The surface this binder covers is a short, histidine-bearing helix, the tyrosine-containing loop just before it, and a scattering of acidic side chains nearby. It belongs to a thioredoxin domain-containing protein from sulfur-oxidizing symbionts, and the binder is a helical miniprotein of 94 residues. All the structures here were computed, so every effect on binding is a prediction and not a measurement.

Target sequence: MQTENNLPELDQYNFHHRISEMSGHTVVFFTSPDCGACRAARFALASLREKNGLRVYEVDAVMNPALTNEFGFFHLPSLYLYIDGDYHAQIQSEANPDSLAHAIETLTAMPAEEEP

Starting binder: MSRRERREMRRELYRLLEKLLDHVEAQGDPELAEFVKDLIIAASRKDYERVYRAIVEKLRRGHLDPEARELLEEILAVVEEKLRDEEERRRAAQ

This is the structural model for those sequences.
């Protein structure tokens, strides 16, 4: 039996409150059951969570249409960085741990983007 | 209103909405829980007019316990301020 890398979840009813109470870096990962590319991203994020202590949450984009509409992304996976409860940036990176870690480090040094 | 102030007001709105949802779910009232979930969805779409009208109607009709009523009144106050800010910004852009 394959062990799946299950990340903790947020939903459209608790997302905004929960994220606002989180200190430090948090990555929000939008996914769906039908998203082939999401598997690699989930694995890489789970690795960063386990090895680097990165806080990661996933949101099922199909089950949470209000959030999907709010963020307005057209492709999955879609990843977003929050710092100290505030939206910081969309993460665009290859789905492996080293690339994601580098992207997060780079974005952290940059000013925050406009929230969607 | 500044960008920081708008963010803080949005945070307060969601804090109140989730607190209300937790309260209503603890009571085991599925209709009121669904109502609050609908408010959260409308707020996520920034449809504050819909949130405003729904709360006013609920307060008018409401057989509400005191905590639920108080939370709805607090949410209404935040929504009124959001609507005022949106109107001011719309007029300034014209």
């Amino acid at each position: 039996m394959q062990t799946e890398n299950n990340l903790p979840e947020l939903d459209q009813y608790n997302f905004h409150h929960r994220i606002s109470e989180m200190s430090g870096h948090t990555v929000v990962f939008f996914t769906s059951p039908d998203c082939g590319a999401c598997r690699a991203a989930r694995f890489a994020l789970a690795s960063l969570r386990e090895k680097n202590g990165l806080r990661v949450y996933e949101v099922d984009a199909v089950m949470n249409p209000a959030l999907t509409n709010e963020f307005g992304f057209f492709h999955l996976p879609s990843l977003y960085l929050y710092i100290d409860g505030d939206y910081h940036a969309q993460i665009q990176s290859e789905a492996n741990p080293d690339s994601l870690a580098h992207a997060i480090e780079t974005l952290t040094a940059m000013p925050a983007e406009e929230e969607p | 209103m500044s960008r920081r102030e708008r963010r803080e007001m949005r945070r307060e709105l969601y804090r109140l909405l989730e607190k209300l949802l937790d309260h209503v779910e603890a009571q085991g009232d599925p209709e009121l829980a669904e109502f609050v979930k609908d408010l959260i969805i409308a707020a996520s779409r920034k449809d504050y007019e819909r949130v405003y009208r729904a709360i006013v109607e609920k307060l008018r009709r409401g057989h509400l316990d005191p905590e639920a009523r108080e939370l709805l009144e607090e949410i209404l106050a935040v929504v009124e301020e959001k609507l005022r800010d949106e109107e001011e910004r719309r007029r300034a852009a014209q």

In the starting model, the binder's first helix lay across the target's Asn14, His16, His17 and Ser20, with arginines reaching out to Glu70, Asp86 and Glu115. Its second helix rested against the target's Tyr13. Each design was made from the incumbent, the best design up to that point, and compared with it.

## Design 1: R10Y

With R10Y, in the binder's first helix, predicted binding was weaker. Arg10 had formed salt bridges with the target's Glu70 and Glu115, and once tyrosine replaced it, the complex could no longer be modeled with confidence. A neutral, bulky ring is probably a poor substitute for a flexible cation between carboxylates. The starting design remained the incumbent.

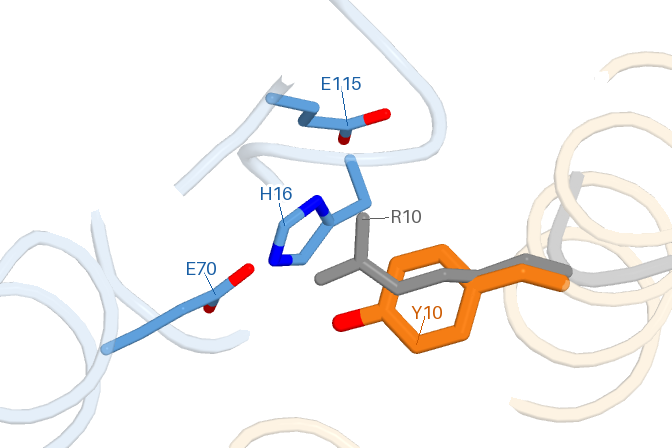
R10Y laid onto the earlier pose near the target's His16, Glu70 and Glu115, with the old side chain in gray, the new one in orange and target residues in blue. Dashes in these pictures mark polar contacts in a single prediction; some don't hold up in repeat predictions, and the text doesn't count them.

## Design 2: R7K

R7K, a turn earlier on the same helix, left predicted binding about the same. The binder's Arg7 had made a salt bridge with the target's Asp86, whereas the shorter lysine only grazed Asp86 and Glu115. Either that bridge contributed little, or keeping a positive charge in the neighborhood was enough. The change was not kept.

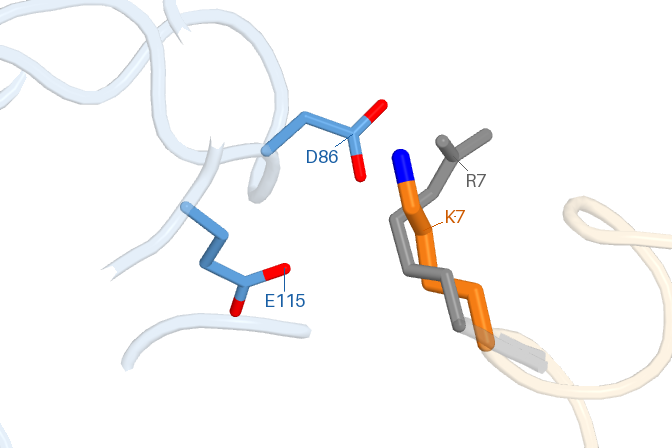
R7K with the target's Asp86 and Glu115.

## Design 3: I41E

The calculation was essentially indifferent to I41E, in the second helix. The binder's Ile41 had nestled against the target's Gln12, Tyr13 and Ala66, and glutamate exchanged that packing for a hydrogen bond to Tyr13. The first helix picked up contacts with the target's Glu70 and Glu115, while its Arg15 lost touch with His17. Gains and losses may have canceled, and the incumbent stood.

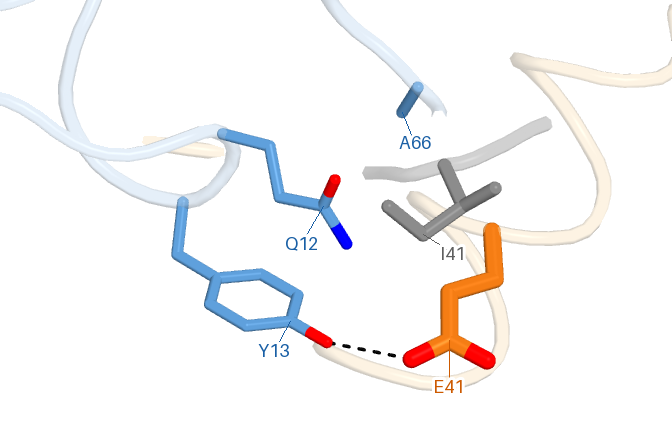
I41E with the target's Gln12, Tyr13 and Ala66.

## Design 4: Y14F and R50A

The design combining Y14F in the first helix with R50A in the third was predicted to bind more tightly. The binder's Tyr14 had leaned on the target's His16, and phenylalanine, the same ring without its hydroxyl, touched both His16 and His17. Position 50 made no lasting contact with the target as either arginine or alanine. That made position 14 the likelier source of the gain, though this design alone could not separate them. Both changes entered the new incumbent.

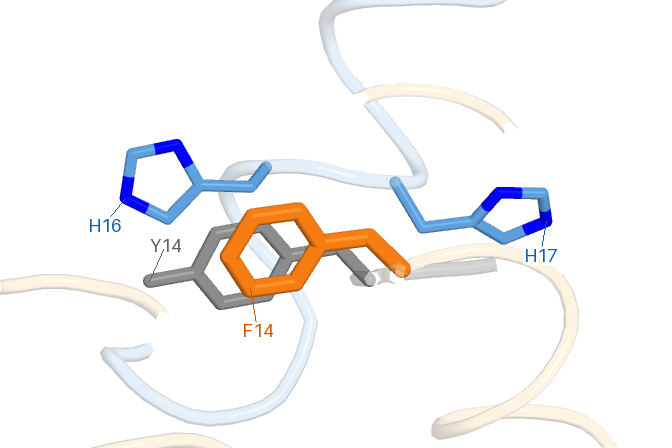
Y14F with the target's His16 and His17.

## Design 5: F14Y

F14Y, which restored the tyrosine while keeping Ala50, was disfavored by the calculation. The ring again touched only the target's His16, and a salt bridge gained between the binder's Arg10 and the target's Glu115 did not make up the difference. This comparison isolated position 14: phenylalanine was preferred to tyrosine, perhaps because a hydroxyl on the end of a long, rigid ring was awkward to accommodate. Phe14 stayed.

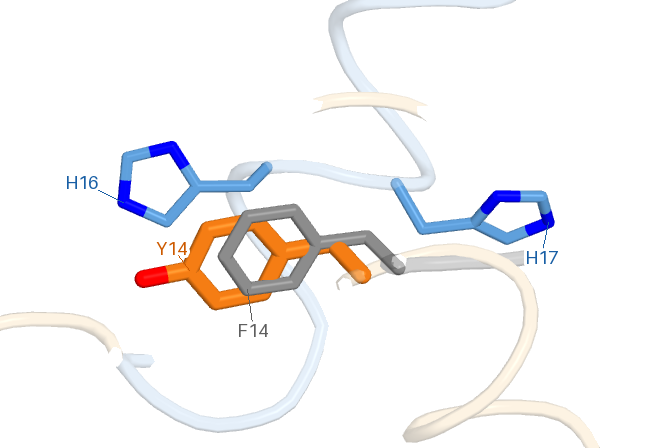
F14Y with the target's His16 and His17.

## Design 6: R11A

Predicted binding was much weaker with R11A. In the incumbent, this first-helix arginine lay against the target's Ser20, hydrogen-bonded to the backbone of Asp84 and Gly85, and formed a salt bridge with Asp86. Alanine's methyl group can offer neither the reach nor the polar interactions, and no reliable binding pose emerged. Arg11 appeared to anchor this arrangement, and it was retained.

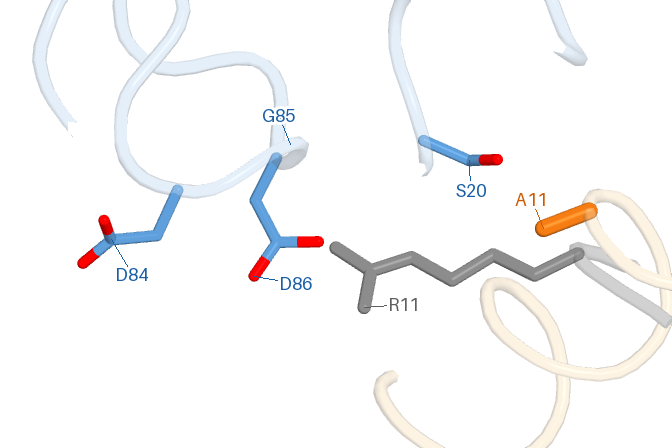
R11A with the target's Ser20, Asp84, Gly85 and Asp86.

## Design 7: R11V

The design carrying R11V was predicted to bind more weakly. Valine preserved the contact with the target's Ser20, and the binder's Arg7 now packed against Asp86, but the hydrogen bonds and salt bridge from position 11 were gone. The loss was smaller than with alanine, suggesting that some bulk beside Ser20 helped and that arginine's charged tip supplied something more. The incumbent was unchanged.

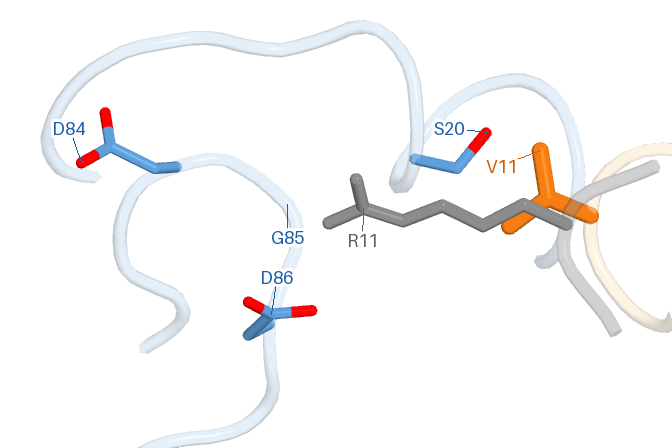
R11V with the target's Ser20, Asp84, Gly85 and Asp86.

## Design 8: R3H and K37E

Together, R3H in the first helix and K37E in the second were disfavored. The binder's Arg3 had only brushed the target's Glu114, while Lys37 had lain against Tyr13. The variant's placement was too uncertain for new contacts to be read. Both changes made the binder less positive, which could be unhelpful against an acidic target, but neither can be blamed individually. Both were dropped.

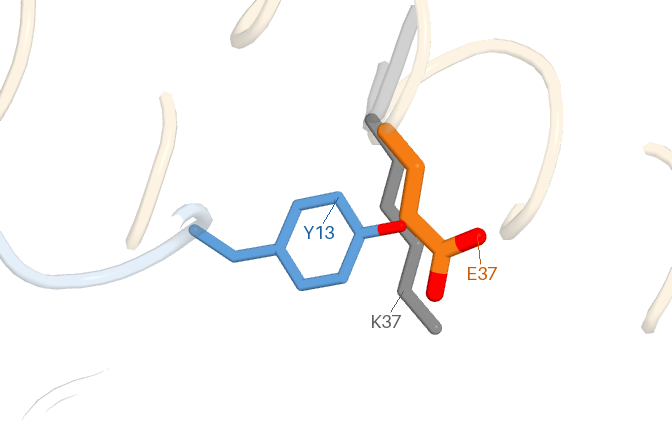
K37E with the target's Tyr13.

## Design 9: R15E and E18Y

Pairing R15E with E18Y, both in the first helix, made predicted binding much weaker. The binder's Arg15 and Glu18 had each touched the target's His17, and the variant found no dependable pose. One change reversed a charge and the other put a large ring in place of a carboxylate, so either could have disrupted the fit against the target's short helix. Neither was carried forward.

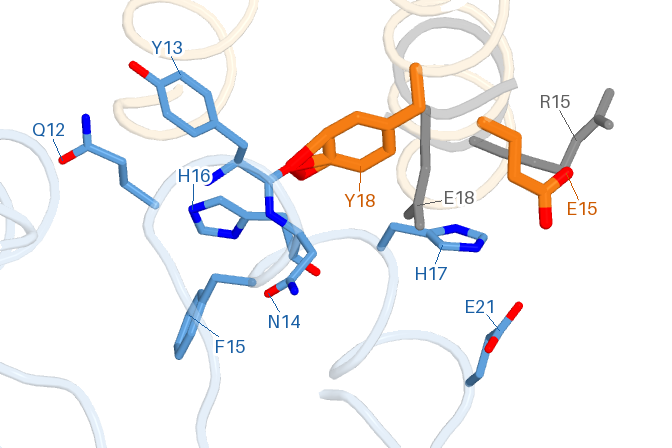
R15E and E18Y with the target's Gln12 through His17 and Glu21.

## Design 10: F14Q

With F14Q, the binder was predicted to bind much more tightly. Phenylalanine had touched the target's His16 and His17, and glutamine touched only His16, so the local contacts did not explain the gain.

The larger difference was that the binder settled into a new position. Its Arg7 left the target's Asp86 for the C-terminal tail, forming a salt bridge with Glu114 and lying against Glu115. Its Arg11 let go of Ser20 and the Asp84 backbone. A plausible reading is that slim, flexible glutamine allowed a seating that neither aromatic ring did. This design became the incumbent.

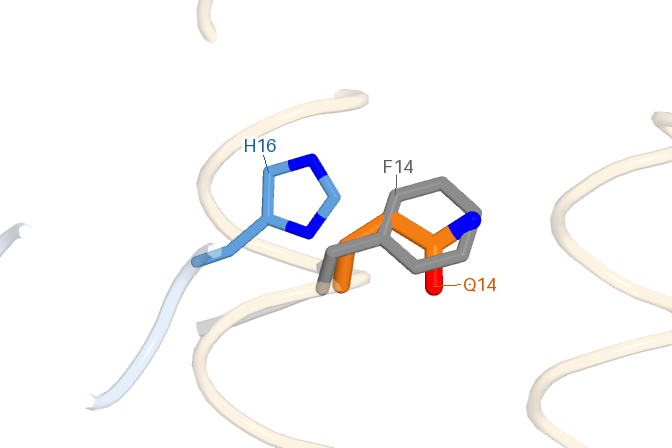
F14Q with the target's His16, the old binder laid onto the new pose.

## Design 11: K19D

K19D, farther along the first helix, gave weaker predicted binding. Lysine had rested against the target's His17, and aspartate formed a hydrogen bond to it instead. The binder's Ser44 gained a contact with Ala66, but its Arg15 lost its packing against His17 and Ser20. The new hydrogen bond apparently did not pay for that disturbance, or for the reversed charge. Lys19 was kept.

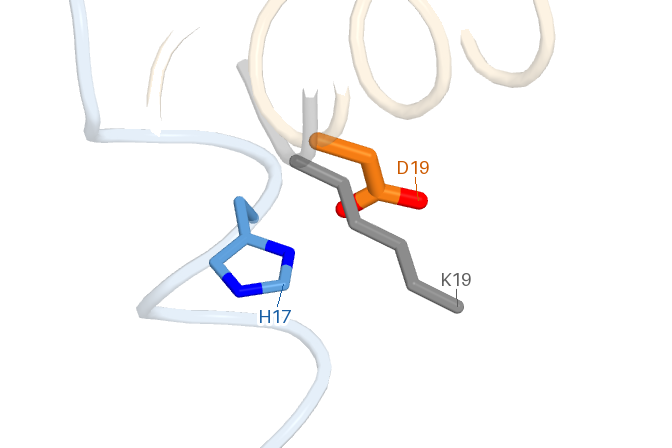
K19D with the target's His17.

## Design 12: E18S

The calculation strongly disfavored E18S. In the incumbent's pose, the binder's Glu18 fitted against the target's Tyr13, Asn14 and His16, hydrogen-bonding to the backbone of Phe15, His16 and His17 and to the His16 side chain. This is the beginning of a helix, where exposed backbone NH groups and a partial positive charge make a natural site for a carboxylate.

Serine managed a hydrogen bond to the Tyr13 backbone and a contact with His17, but seemed too short, and lacked the charge, to cap the helix in the same way. The incumbent kept Glu18.

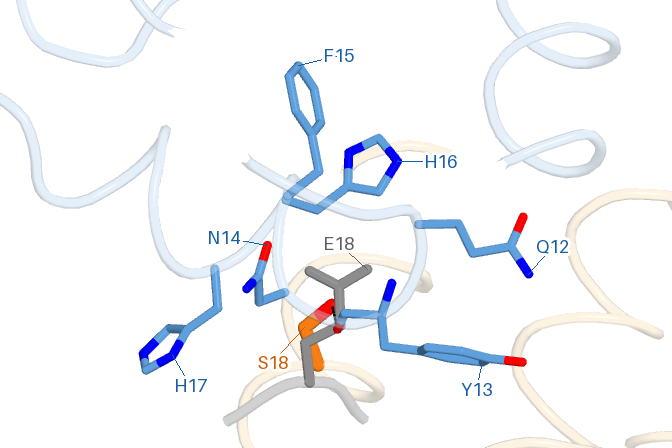
E18S with the target's Gln12 through His17.

## Design 13: R7K

R7K, made this time in the Gln14 background, was favored by the calculation. Lysine preserved arginine's salt bridge with the target's Glu114 and its hydrogen bond and packing with Glu115, and it also touched Pro116. Elsewhere, the binder's Arg10 lost its salt bridge with Glu70.

The same change had been neutral in design 2, when position 7 faced Asp86. Against the tail, lysine's smaller head group may have fitted more neatly, which shows why a result in one pose need not hold in another. Lys7 joined the incumbent.

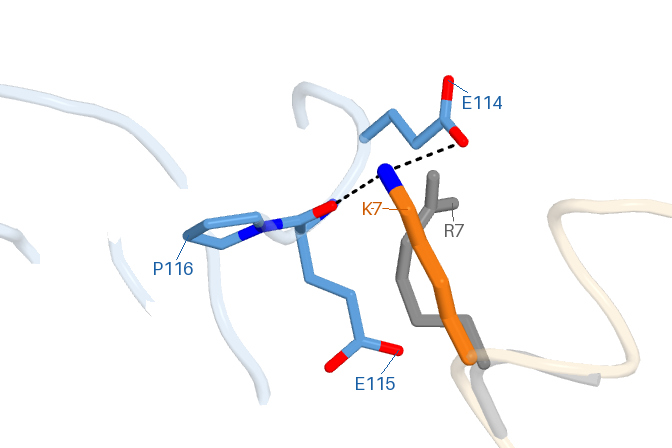
R7K with the target's Glu114, Glu115 and Pro116.

## Design 14: R3K and E18N

Predicted binding fell sharply with R3K and E18N. At the binder's position 3, lysine maintained arginine's salt bridge with the target's Glu114. Asn18 behaved as serine had, bonding to the Tyr13 backbone and touching His17 without capping the helix. The binder moved, with Lys7 losing its hold on the tail and Arg11 returning to Gly85 and Asp86. The resemblance to design 12 points to E18N as the main cause, although R3K was not tested alone. Neither change was kept.

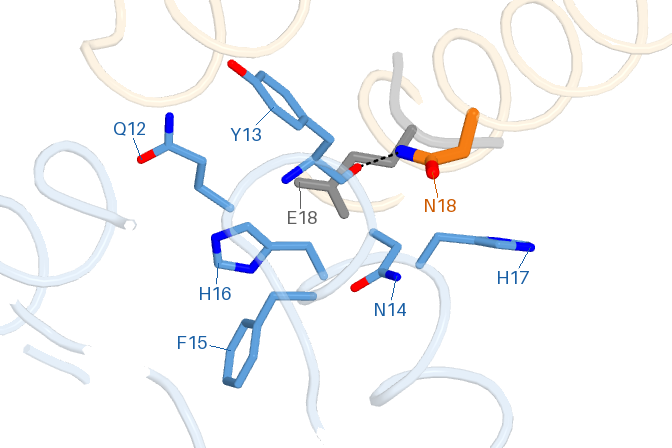
E18N with the target's Gln12 through His17.

## Design 15: E18Q

The E18Q design was predicted to bind much more weakly. Glutamine has nearly the size and shape of glutamate, yet it made none of the capping hydrogen bonds and merely lay against the target's His17. The binder slid, its Arg3 and Lys7 losing their salt bridges with Glu114 as Lys7 turned to Asp86. Since matching the length was not enough, the charged carboxylate itself appeared to be what the site needed. The incumbent held.

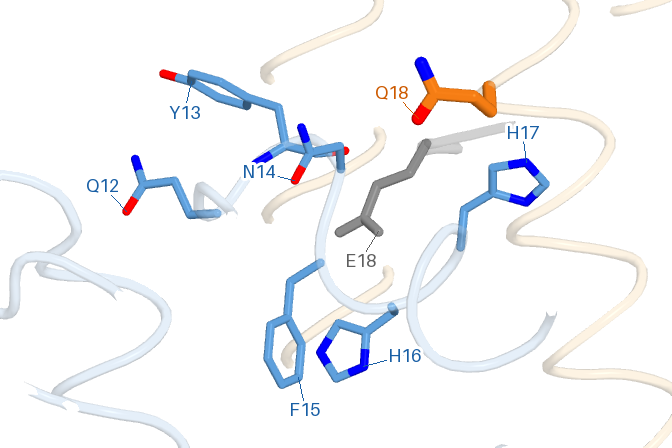
E18Q with the target's Gln12 through His17.

## Design 16: R10M and I41M

Combining R10M with I41M made no appreciable difference to predicted binding. The binder's Arg10 now only skimmed the target's Pro116, and methionine there had no persistent partner. Met41 extended isoleucine's contact with Tyr13 to Gln12 and Ala66. The binder's Gln14 gained hydrogen bonds to His16 and Glu70, while Lys7 lost Pro116. The added contacts brought no net benefit, and the incumbent stayed.

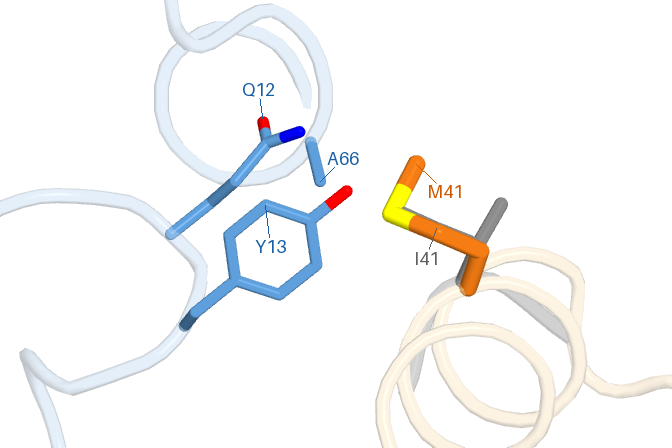
I41M with the target's Gln12, Tyr13 and Ala66.

## What the target asks of a binder

The best design overall was design 13, which differed from the start by R7K, Y14Q and R50A. Its interface was modeled confidently, and its predicted binding was much stronger than that of the starting design.

Final binder: MSRRERKEMRRELQRLLEKLLDHVEAQGDPELAEFVKDLIIAASRKDYEAVYRAIVEKLRRGHLDPEARELLEEILAVVEEKLRDEEERRRAAQ

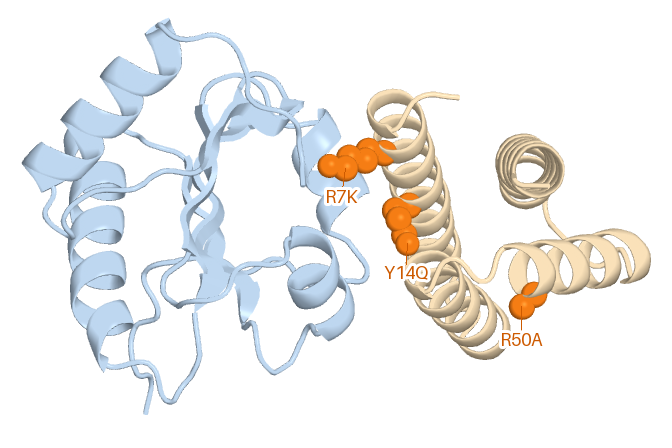
The whole final complex, with the target in pale blue, the binder in pale orange and the side chains that differ from the start as orange spheres.

Above all, the predictions favor glutamate at binder position 18, capping the target helix at Phe15, His16 and His17. Even glutamine was a poor replacement. At position 14, beside the target's His16, they favor glutamine over phenylalanine, and phenylalanine over tyrosine.

They also favor positive side chains facing the target's acidic tail, where the final binder's Arg3 and Lys7 paired with Glu114 and its Arg11 with Glu115. Lysine was preferred at position 7 in this pose. Small nonpolar residues at position 11 were disfavored, though they were tested only in the earlier pose. The binder's Arg15 and Lys19 flanked the target's His17, and designs that made either one acidic fared worse, with only K19D tested alone.

The target's Tyr13 was covered by the binder's Leu21, Lys37, Ile40 and Ile41. Position 41 appeared tolerant, and Ala50 had no demonstrated benefit of its own. The calculations argue most clearly against giving up the Glu18 carboxylate, returning a ring to position 14, or replacing the binder's interface cations with acids.